Substitutions in a minibinder against a GIY-YIG domain-containing protein

The surface covered by this binder was the edge of a beta sheet in a GIY-YIG domain-containing protein, together with nearby helices rich in arginine. The 75-residue minibinder laid its second strand along that edge, while its first helix, loops and later strands reached the surrounding side chains.

Target sequence: MVTAEKTAKSWWLYIVECADNSLYTGITNDIERRMAKHNEGTASRYTRARTPVKLVYREPHPDRSSASRRELEVKRLARDEKLALISAGARRAKRKYSPRETDKATP

Starting binder: MIKLKKKELEKIIKEMRKLAKEIDKFLIKKGWEMYAFEVGVKGKKNNMAEIVMYFKKKNTNEYVQVSIYEPFKLI

Modelled complex:
Amino acid sequence: MVTAEKTAKSWWLYIVECADNSLYTGITNDIERRMAKHNEGTASRYTRARTPVKLVYREPHPDRSSASRRELEVKRLARDEKLALISAGARRAKRKYSPRETDKATP
Amino acid sequence: MIKLKKKELEKIIKEMRKLAKEIDKFLIKKGWEMYAFEVGVKGKKNNMAEIVMYFKKKNTNEYVQVSIYEPFKLI
Repeated sequence: MVTAEKTAKSWWLYIVECADNSLYTGITNDIERRMAKHNEGTASRYTRARTPVKLVYREPHPDRSSASRRELEVKRLARDEKLALISAGARRAKRKYSPRETDKATP
Repeated sequence: MIKLKKKELEKIIKEMRKLAKEIDKFLIKKGWEMYAFEVGVKGKKNNMAEIVMYFKKKNTNEYVQVSIYEPFKLI
């Protein structure tokens, strides 16, 4: 059995939802490590103040450049557009449900 | 604390991304590889723009985090 430690690492674009319902966007080639660090409160100033955080969206990319271009696109989205993206991703993984909701605090 | 209109905030974030690219290039030359890049803007309690880059030094378990950060008030 060969573990794919570093051989074909995919990059991911991801969105986390913080405890205050704000959304934080990033890219990584090690999504499990990033989520663990976020929840330890050691990842960033922004998320340290807003733990726990929840991974609510991810999409794979073949390399860092592709993920970076996507991050720029996602960063320009308004909050409700990001929520729509999250909902579409949930439909691909399982049954989906809600469109954008007002139960989340919006800045 | 800088008071910013939304358009000015977008410009500041663009400048922060340019600086992040320079830092990335520098650390790559020193043997580091970026494995994550994150951007956070504005929370309900703390108005802040932050870019964080996460690096691992090749063939080691050494990690470094570099943050570019700007507190602000949106007007």

All structures and outcomes here were computed, and none was tested by experiment. Each candidate was built from and compared with the incumbent, meaning the best design up to that point.

Given K42G, the binder was predicted to bind the target better, and this candidate became the incumbent. Lys42, in a binder loop, had made a backbone hydrogen bond to target Tyr46, whereas glycine only grazed target Tyr46 and Arg50. The contacts did not explain the gain, though glycine may have let the loop bend in a way that other residues resist.

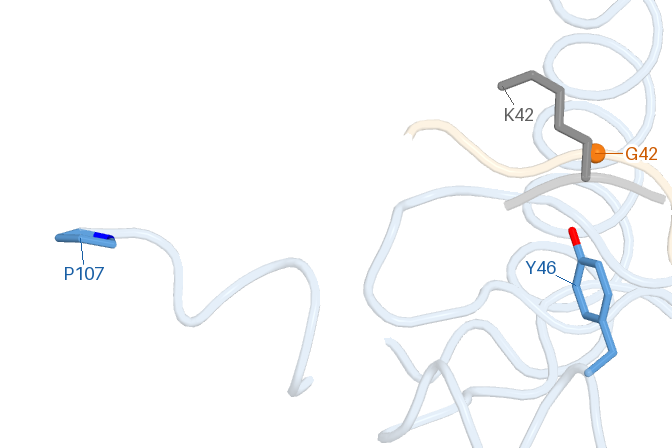
K42G near target Tyr46 and Pro107, with the old side chain in gray, the new residue in orange and target residues in blue. Throughout, dashed lines are the polar contacts of just the one model drawn; the text follows the consensus of the predictions, so the two can differ.

When E38L was introduced, the prediction was far looser binding, so the incumbent stayed. Glu38, on the binder's second strand, had hydrogen bonded to target Tyr14, Tyr24 and His38, rested against Gly26 and formed a salt bridge with Arg34. With leucine, the binder could not be placed reliably on the target. A hydrocarbon side chain can neither accept hydrogen bonds nor balance an arginine, which probably left this polar site unsatisfied.

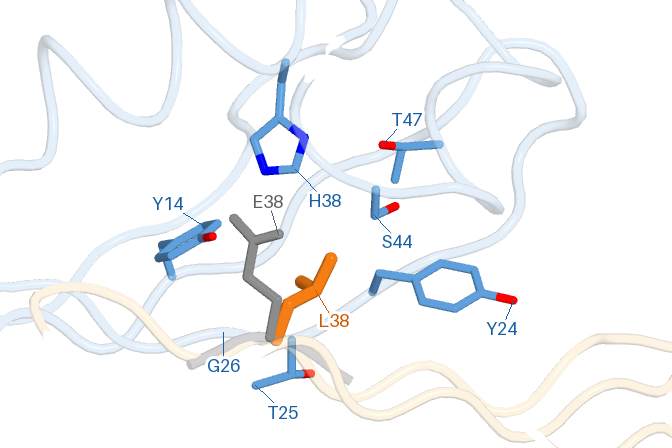
E38L among target Tyr14, Tyr24, Gly26 and His38.

With Y35H and A36L in place, the target was expected to be held about equally tightly, and the pair was not kept. On the binder's second strand, His35 preserved the backbone hydrogen bonds to target Thr28 and Asn29, while its side chain bonded to Asn29 instead of Arg33. Leu36 lay against target Thr28 and Arg34 as alanine had. Elsewhere, binder Tyr63 gained a hydrogen bond to target Arg33 and binder Tyr54 lost hold of target Arg34, so gains and losses may have cancelled.

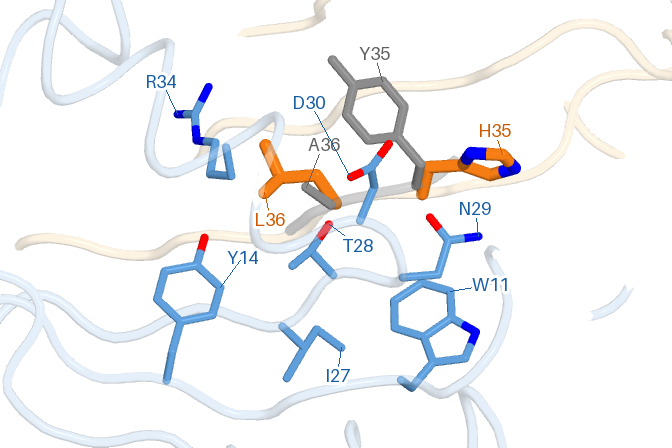
Y35H and A36L beside target Thr28, Asn29 and Arg34.

Once M34F, M48W and Y63Q were made, predicted binding was far poorer, and all were discarded. Across the binder's sheet, Met34 had touched target Arg64, Met48 target Arg45 and Tyr46, and Tyr63 target Arg33. No trustworthy complex emerged afterward. Rigid rings may have fitted badly where flexible methionines had been, but no single substitution could be blamed.

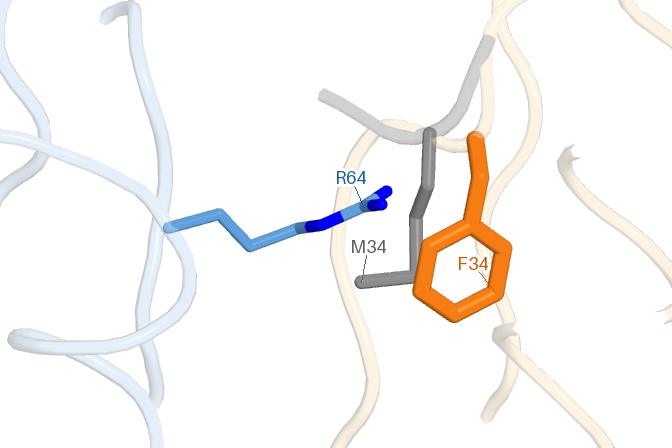
M34F next to target Arg64.

A binder given A36G was likely to bind much as before, so Ala36 remained. Its methyl group had nestled against target Thr28 and Arg34, while glycine only brushed target Trp11, Ile27 and Thr28. New contacts elsewhere, including binder Tyr35 against target Arg34, may have compensated. Together with the earlier leucine, this suggested some tolerance for size at this strand position.

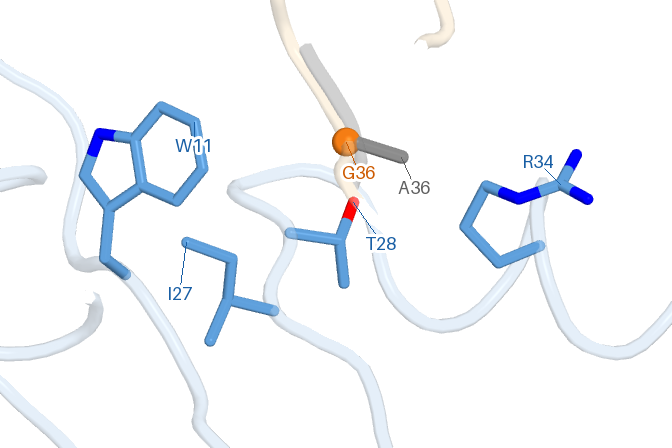
A36G with target Trp11, Ile27, Thr28 and Arg34.

Introducing G42L, N46S and M48I gave far looser computed binding, and the candidate was dropped. Binder Leu42 leaned on target Tyr46, but Ser46 lost the loop's backbone hydrogen bond to target Arg50, and Ile48 lost methionine's packing against target Arg45 and Tyr46. Binder Glu50 also stopped packing against target Arg45. The grip on this patch seemed to have slipped, although the separate effects were unresolved.

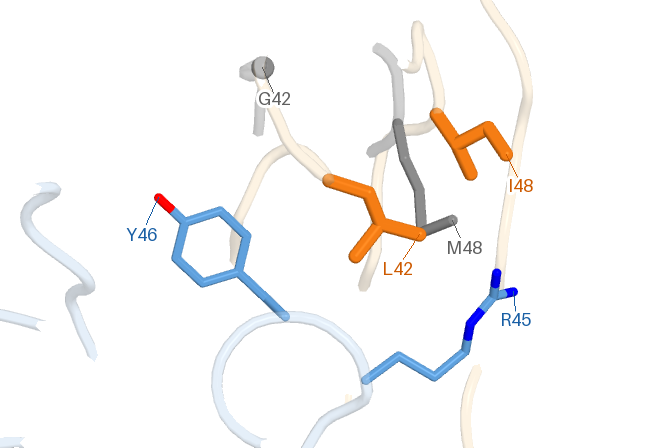
G42L and M48I near target Arg45 and Tyr46, with the old binder laid onto the new pose.

With N46Y and M53L, the target was predicted to be held more tightly, and both were carried forward. The binder's new Tyr46 kept the backbone hydrogen bond to target Arg50 and added packing against target Ala49. Position 53, on the binder's third strand, had no lasting target contact with either side chain, while binder Gln65 gained a hydrogen bond to the backbone of target Ala43. The ring's broader surface was a plausible contributor, but an indirect effect of Leu53 was possible too.

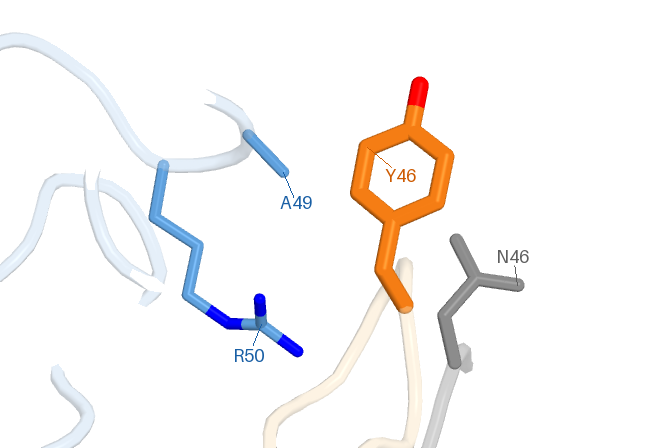
N46Y beside target Ala49 and Arg50.

When G42E was made, binding was likely to be poorer, so glycine stayed. In the incumbent, Gly42 made a backbone hydrogen bond to target Arg50. Glutamate instead formed salt bridges with target Arg79 and Lys82, touched Ser22, and hydrogen bonded to target Leu23 and Tyr46. These attractive contacts did not account for the result. Perhaps they failed to repay the cost of reshaping the loop and stripping water from a charge.

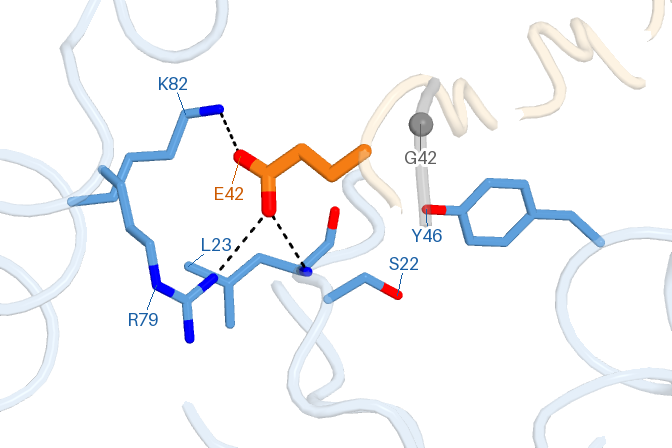
G42E with target Ser22, Leu23, Tyr46, Arg79 and Lys82.

Given E22K, P71D and F72Y, the binder was expected to bind better, and this became the incumbent. Position 22 lay in its first helix and the other two in its fourth strand, and none touched the target consistently before or after. Binder Lys44 picked up contact with target Asp20, while binder Gln65 lost its bond to target Ala43. Any benefit was presumably indirect, and the contacts did not reveal its source.

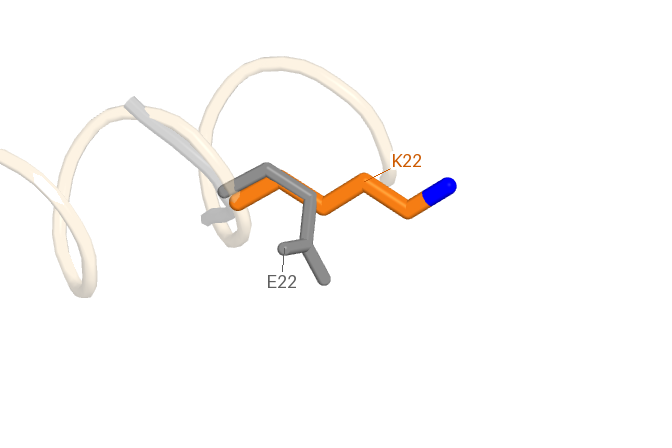
E22K, with no target residue close enough to be drawn.

On introducing F37R and V41F, what we saw was looser predicted binding, and neither was retained. On the binder's second strand, Arg37 kept phenylalanine's backbone pairing and packing with target Ile27 and added a salt bridge to target Glu71. Phe41 rested on target Lys75, but valine's backbone hydrogen bond to target Tyr46 disappeared, as did contact between binder Lys44 and target Asp20. Disturbing the neighboring loop may have outweighed the new charge pair.

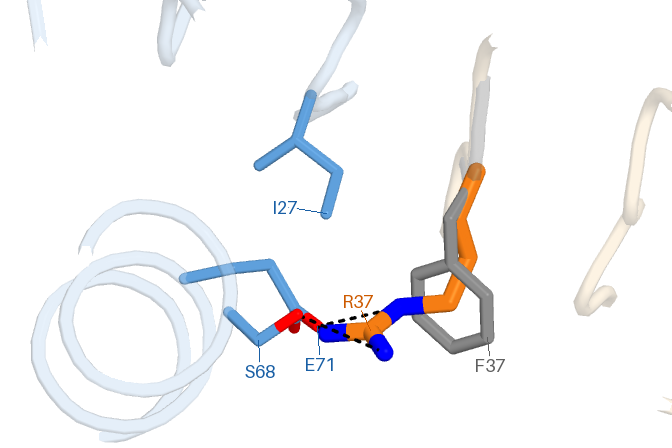
F37R near target Ile27, Ser68 and Glu71.

With Y46F in the binder loop, the target was modelled as held about equally tightly, leaving the incumbent in place. Phenylalanine kept the backbone hydrogen bond to target Arg50 and lay against target Ala49. Since the two rings differ only by a hydroxyl, that group apparently contributed little.

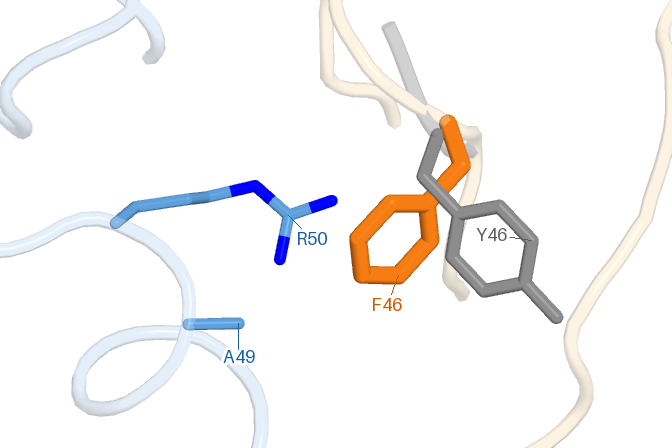
The binder's Y46F beside target Ala49 and Arg50.

Once E38W was made, binding was expected to be far poorer, and Glu38 was kept. Its hydrogen bonds to target Tyr14, Tyr24 and His38 and its salt bridge to Arg34 gave way to a complex with no dependable arrangement. Like leucine, tryptophan lacks a carboxylate, which suggested that hydrophobic bulk could not replace this polar network.

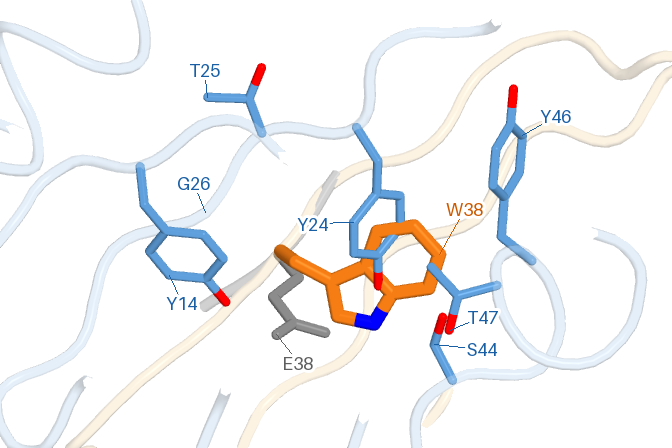
E38W among target Tyr14, Tyr24, Gly26 and Ser44, with the variant laid onto the earlier design's pose.

A binder given D24E, K44R and E50P was likely to bind far worse, and it was set aside. Glu24 preserved the binder helix's salt bridge to target Arg64, but Arg44 lost the loop's contact with target Asp20. On the third strand, Glu50 had hydrogen bonded to the backbone of target Arg45 and Tyr46, whereas proline merely touched that tyrosine. Backbone bonds from binder positions 41, 42 and 46 vanished too. Proline was a reasonable but unproven suspect, since it lacks a polar side chain and tends to disrupt strands.

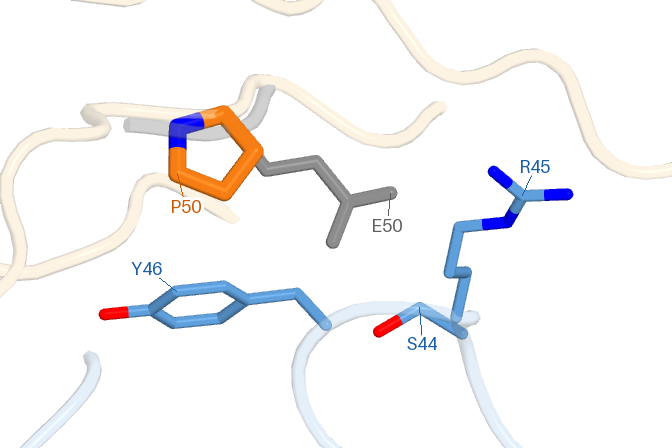
E50P beside target Ser44, Arg45 and Tyr46.

Introducing R17E, D24Q and M48E produced far looser modelled binding, so the incumbent stood. In the binder's helix, Arg17 had paired with target Glu71 and touched Leu72, while Glu17 paired with target Lys75. Neutral Gln24 gave up the salt bridge to target Arg64. Binder Glu48 formed salt bridges with target Arg45 and Arg50, but binder Gly42 lost its bond to the latter. Exposed charge pairs compete with water, so the new ones may have been poor replacements for the original contacts.

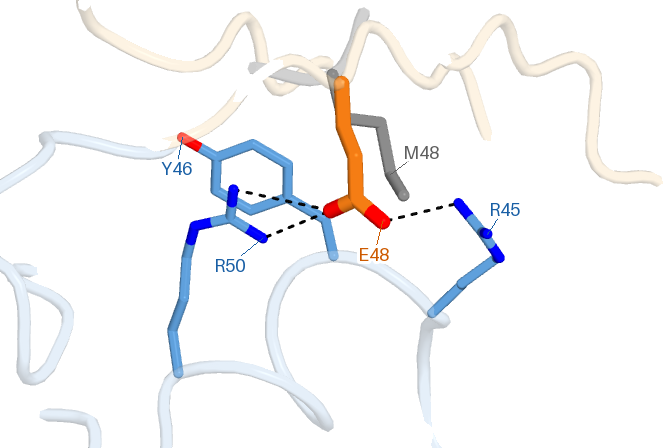
M48E with target Arg45, Tyr46 and Arg50.

With A36Q and E50D, the target was predicted to be held far more weakly, and both were rejected. Binder Ala36 had sat against target Thr28 and Arg34, and binder Glu50 had reached the backbone of target Arg45 and Tyr46. The candidate had no convincing placement. Aspartate keeps the charge but is one carbon shorter, so it may have fallen short, although glutamine could also have crowded its neighbors.

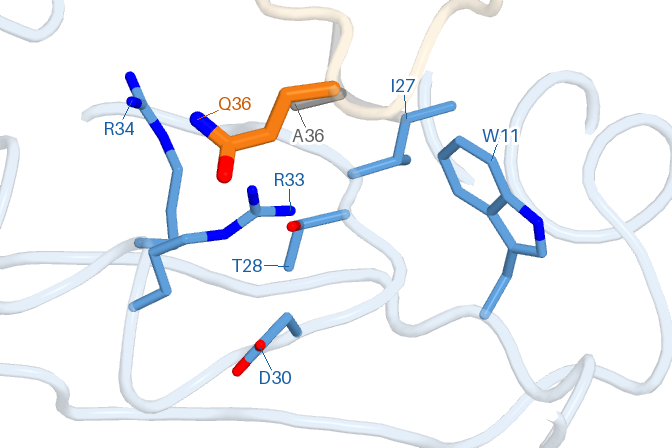
A36Q near target Thr28, Asp30, Arg33 and Arg34.

When V39L and Y63W were made, computed binding was poorer, and neither was carried on. Binder Leu39 retained strand pairing with target Thr25 and packing against target Lys75, adding a backbone hydrogen bond to that lysine. Binder Trp63 lay on target Arg33 as tyrosine had. However, binder Lys44 and Glu50 stopped packing against target Asp20 and Tyr46 respectively, so the larger side chains may have shifted the fit.

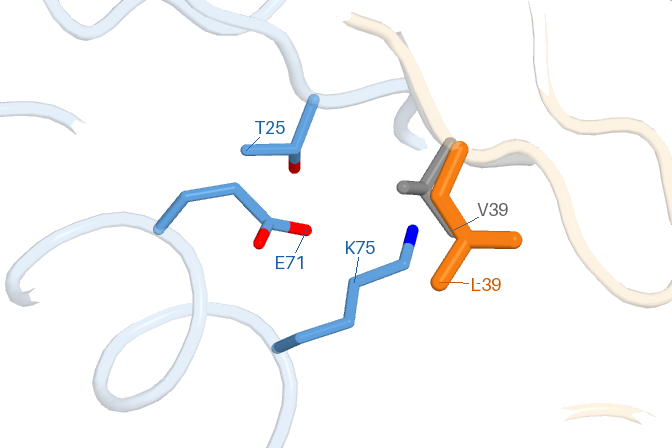
V39L beside target Thr25, Glu71 and Lys75.

Given M34D, the binder was expected to bind far worse, so Met34 stayed on its second strand. Aspartate still lay against target Arg64 and even added a salt bridge, while binder Glu50 shifted its packing from target Tyr46 to Ser44. These changes hardly explained so large a loss. Methionine may have better suited the arginine's hydrocarbon stem, or aspartate, a poor strand former, may have unsettled the sheet.

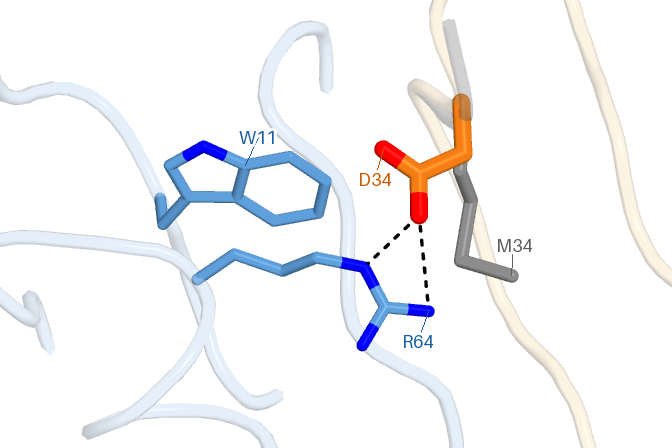
M34D near target Trp11 and Arg64.

When M48I was introduced alone, the prediction was looser binding, and methionine was retained. Isoleucine still touched target Arg45 and Tyr46, but binder Val41 lost its hydrogen bond to that tyrosine, binder Glu50 stopped packing against it, and binder Lys44 left target Asp20. A side chain branched near the backbone may have fitted less well than a long, flexible one, consistent with the earlier candidate containing Ile48.

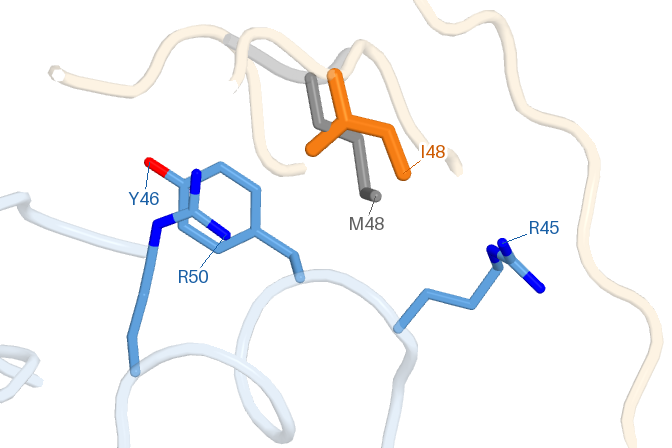
M48I with target Arg45, Tyr46 and Arg50.

The best design overall carried E22K, K42G, N46Y, M53L, P71D and F72Y. It was predicted to bind far better than the start, and its interface was modelled with confidence.

Final binder: MIKLKKKELEKIIKEMRKLAKKIDKFLIKKGWEMYAFEVGVGGKKYNMAEIVLYFKKKNTNEYVQVSIYEDYKLI

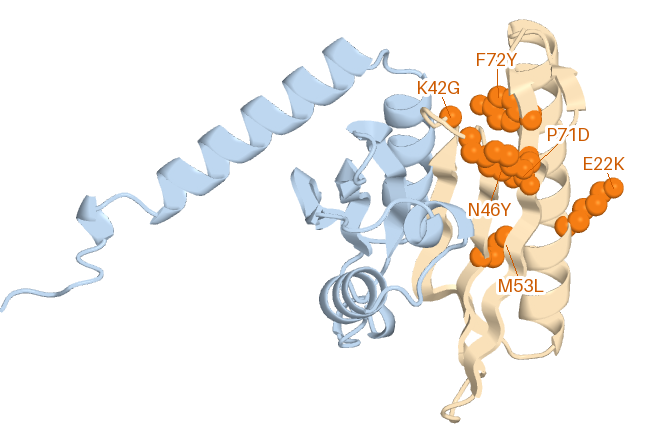
The whole final complex, with the target in pale blue, the binder in pale orange and side chains that differ from the start as orange spheres.

For this target, the predictions favored a binder strand whose positions 35, 37 and 39 paired with the backbone of target Asn29, Ile27 and Thr25, presenting Glu38 to target Tyr14, Tyr24, His38 and Arg34. Single substitutions supported that glutamate, glycine at binder position 42, and flexible methionines at 34, against target Arg64, and 48, against target Arg45 and Tyr46. Either tyrosine or phenylalanine served at binder position 46, and positions 35 and 36 allowed some variation. Less directly, grouped substitutions favored keeping binder Glu50 against the target backbone, and binder Arg17 and Asp24 opposite target Glu71 and Arg64.

The predictions disfavored hydrophobic replacements for Glu38, larger residues at 42, and combinations that enlarged the binder's Val39 or Val41. They also gave no reward for adding acids simply because the target surface was basic: candidates with new salt bridges from binder positions 34, 42 or 48 were all expected to bind more weakly.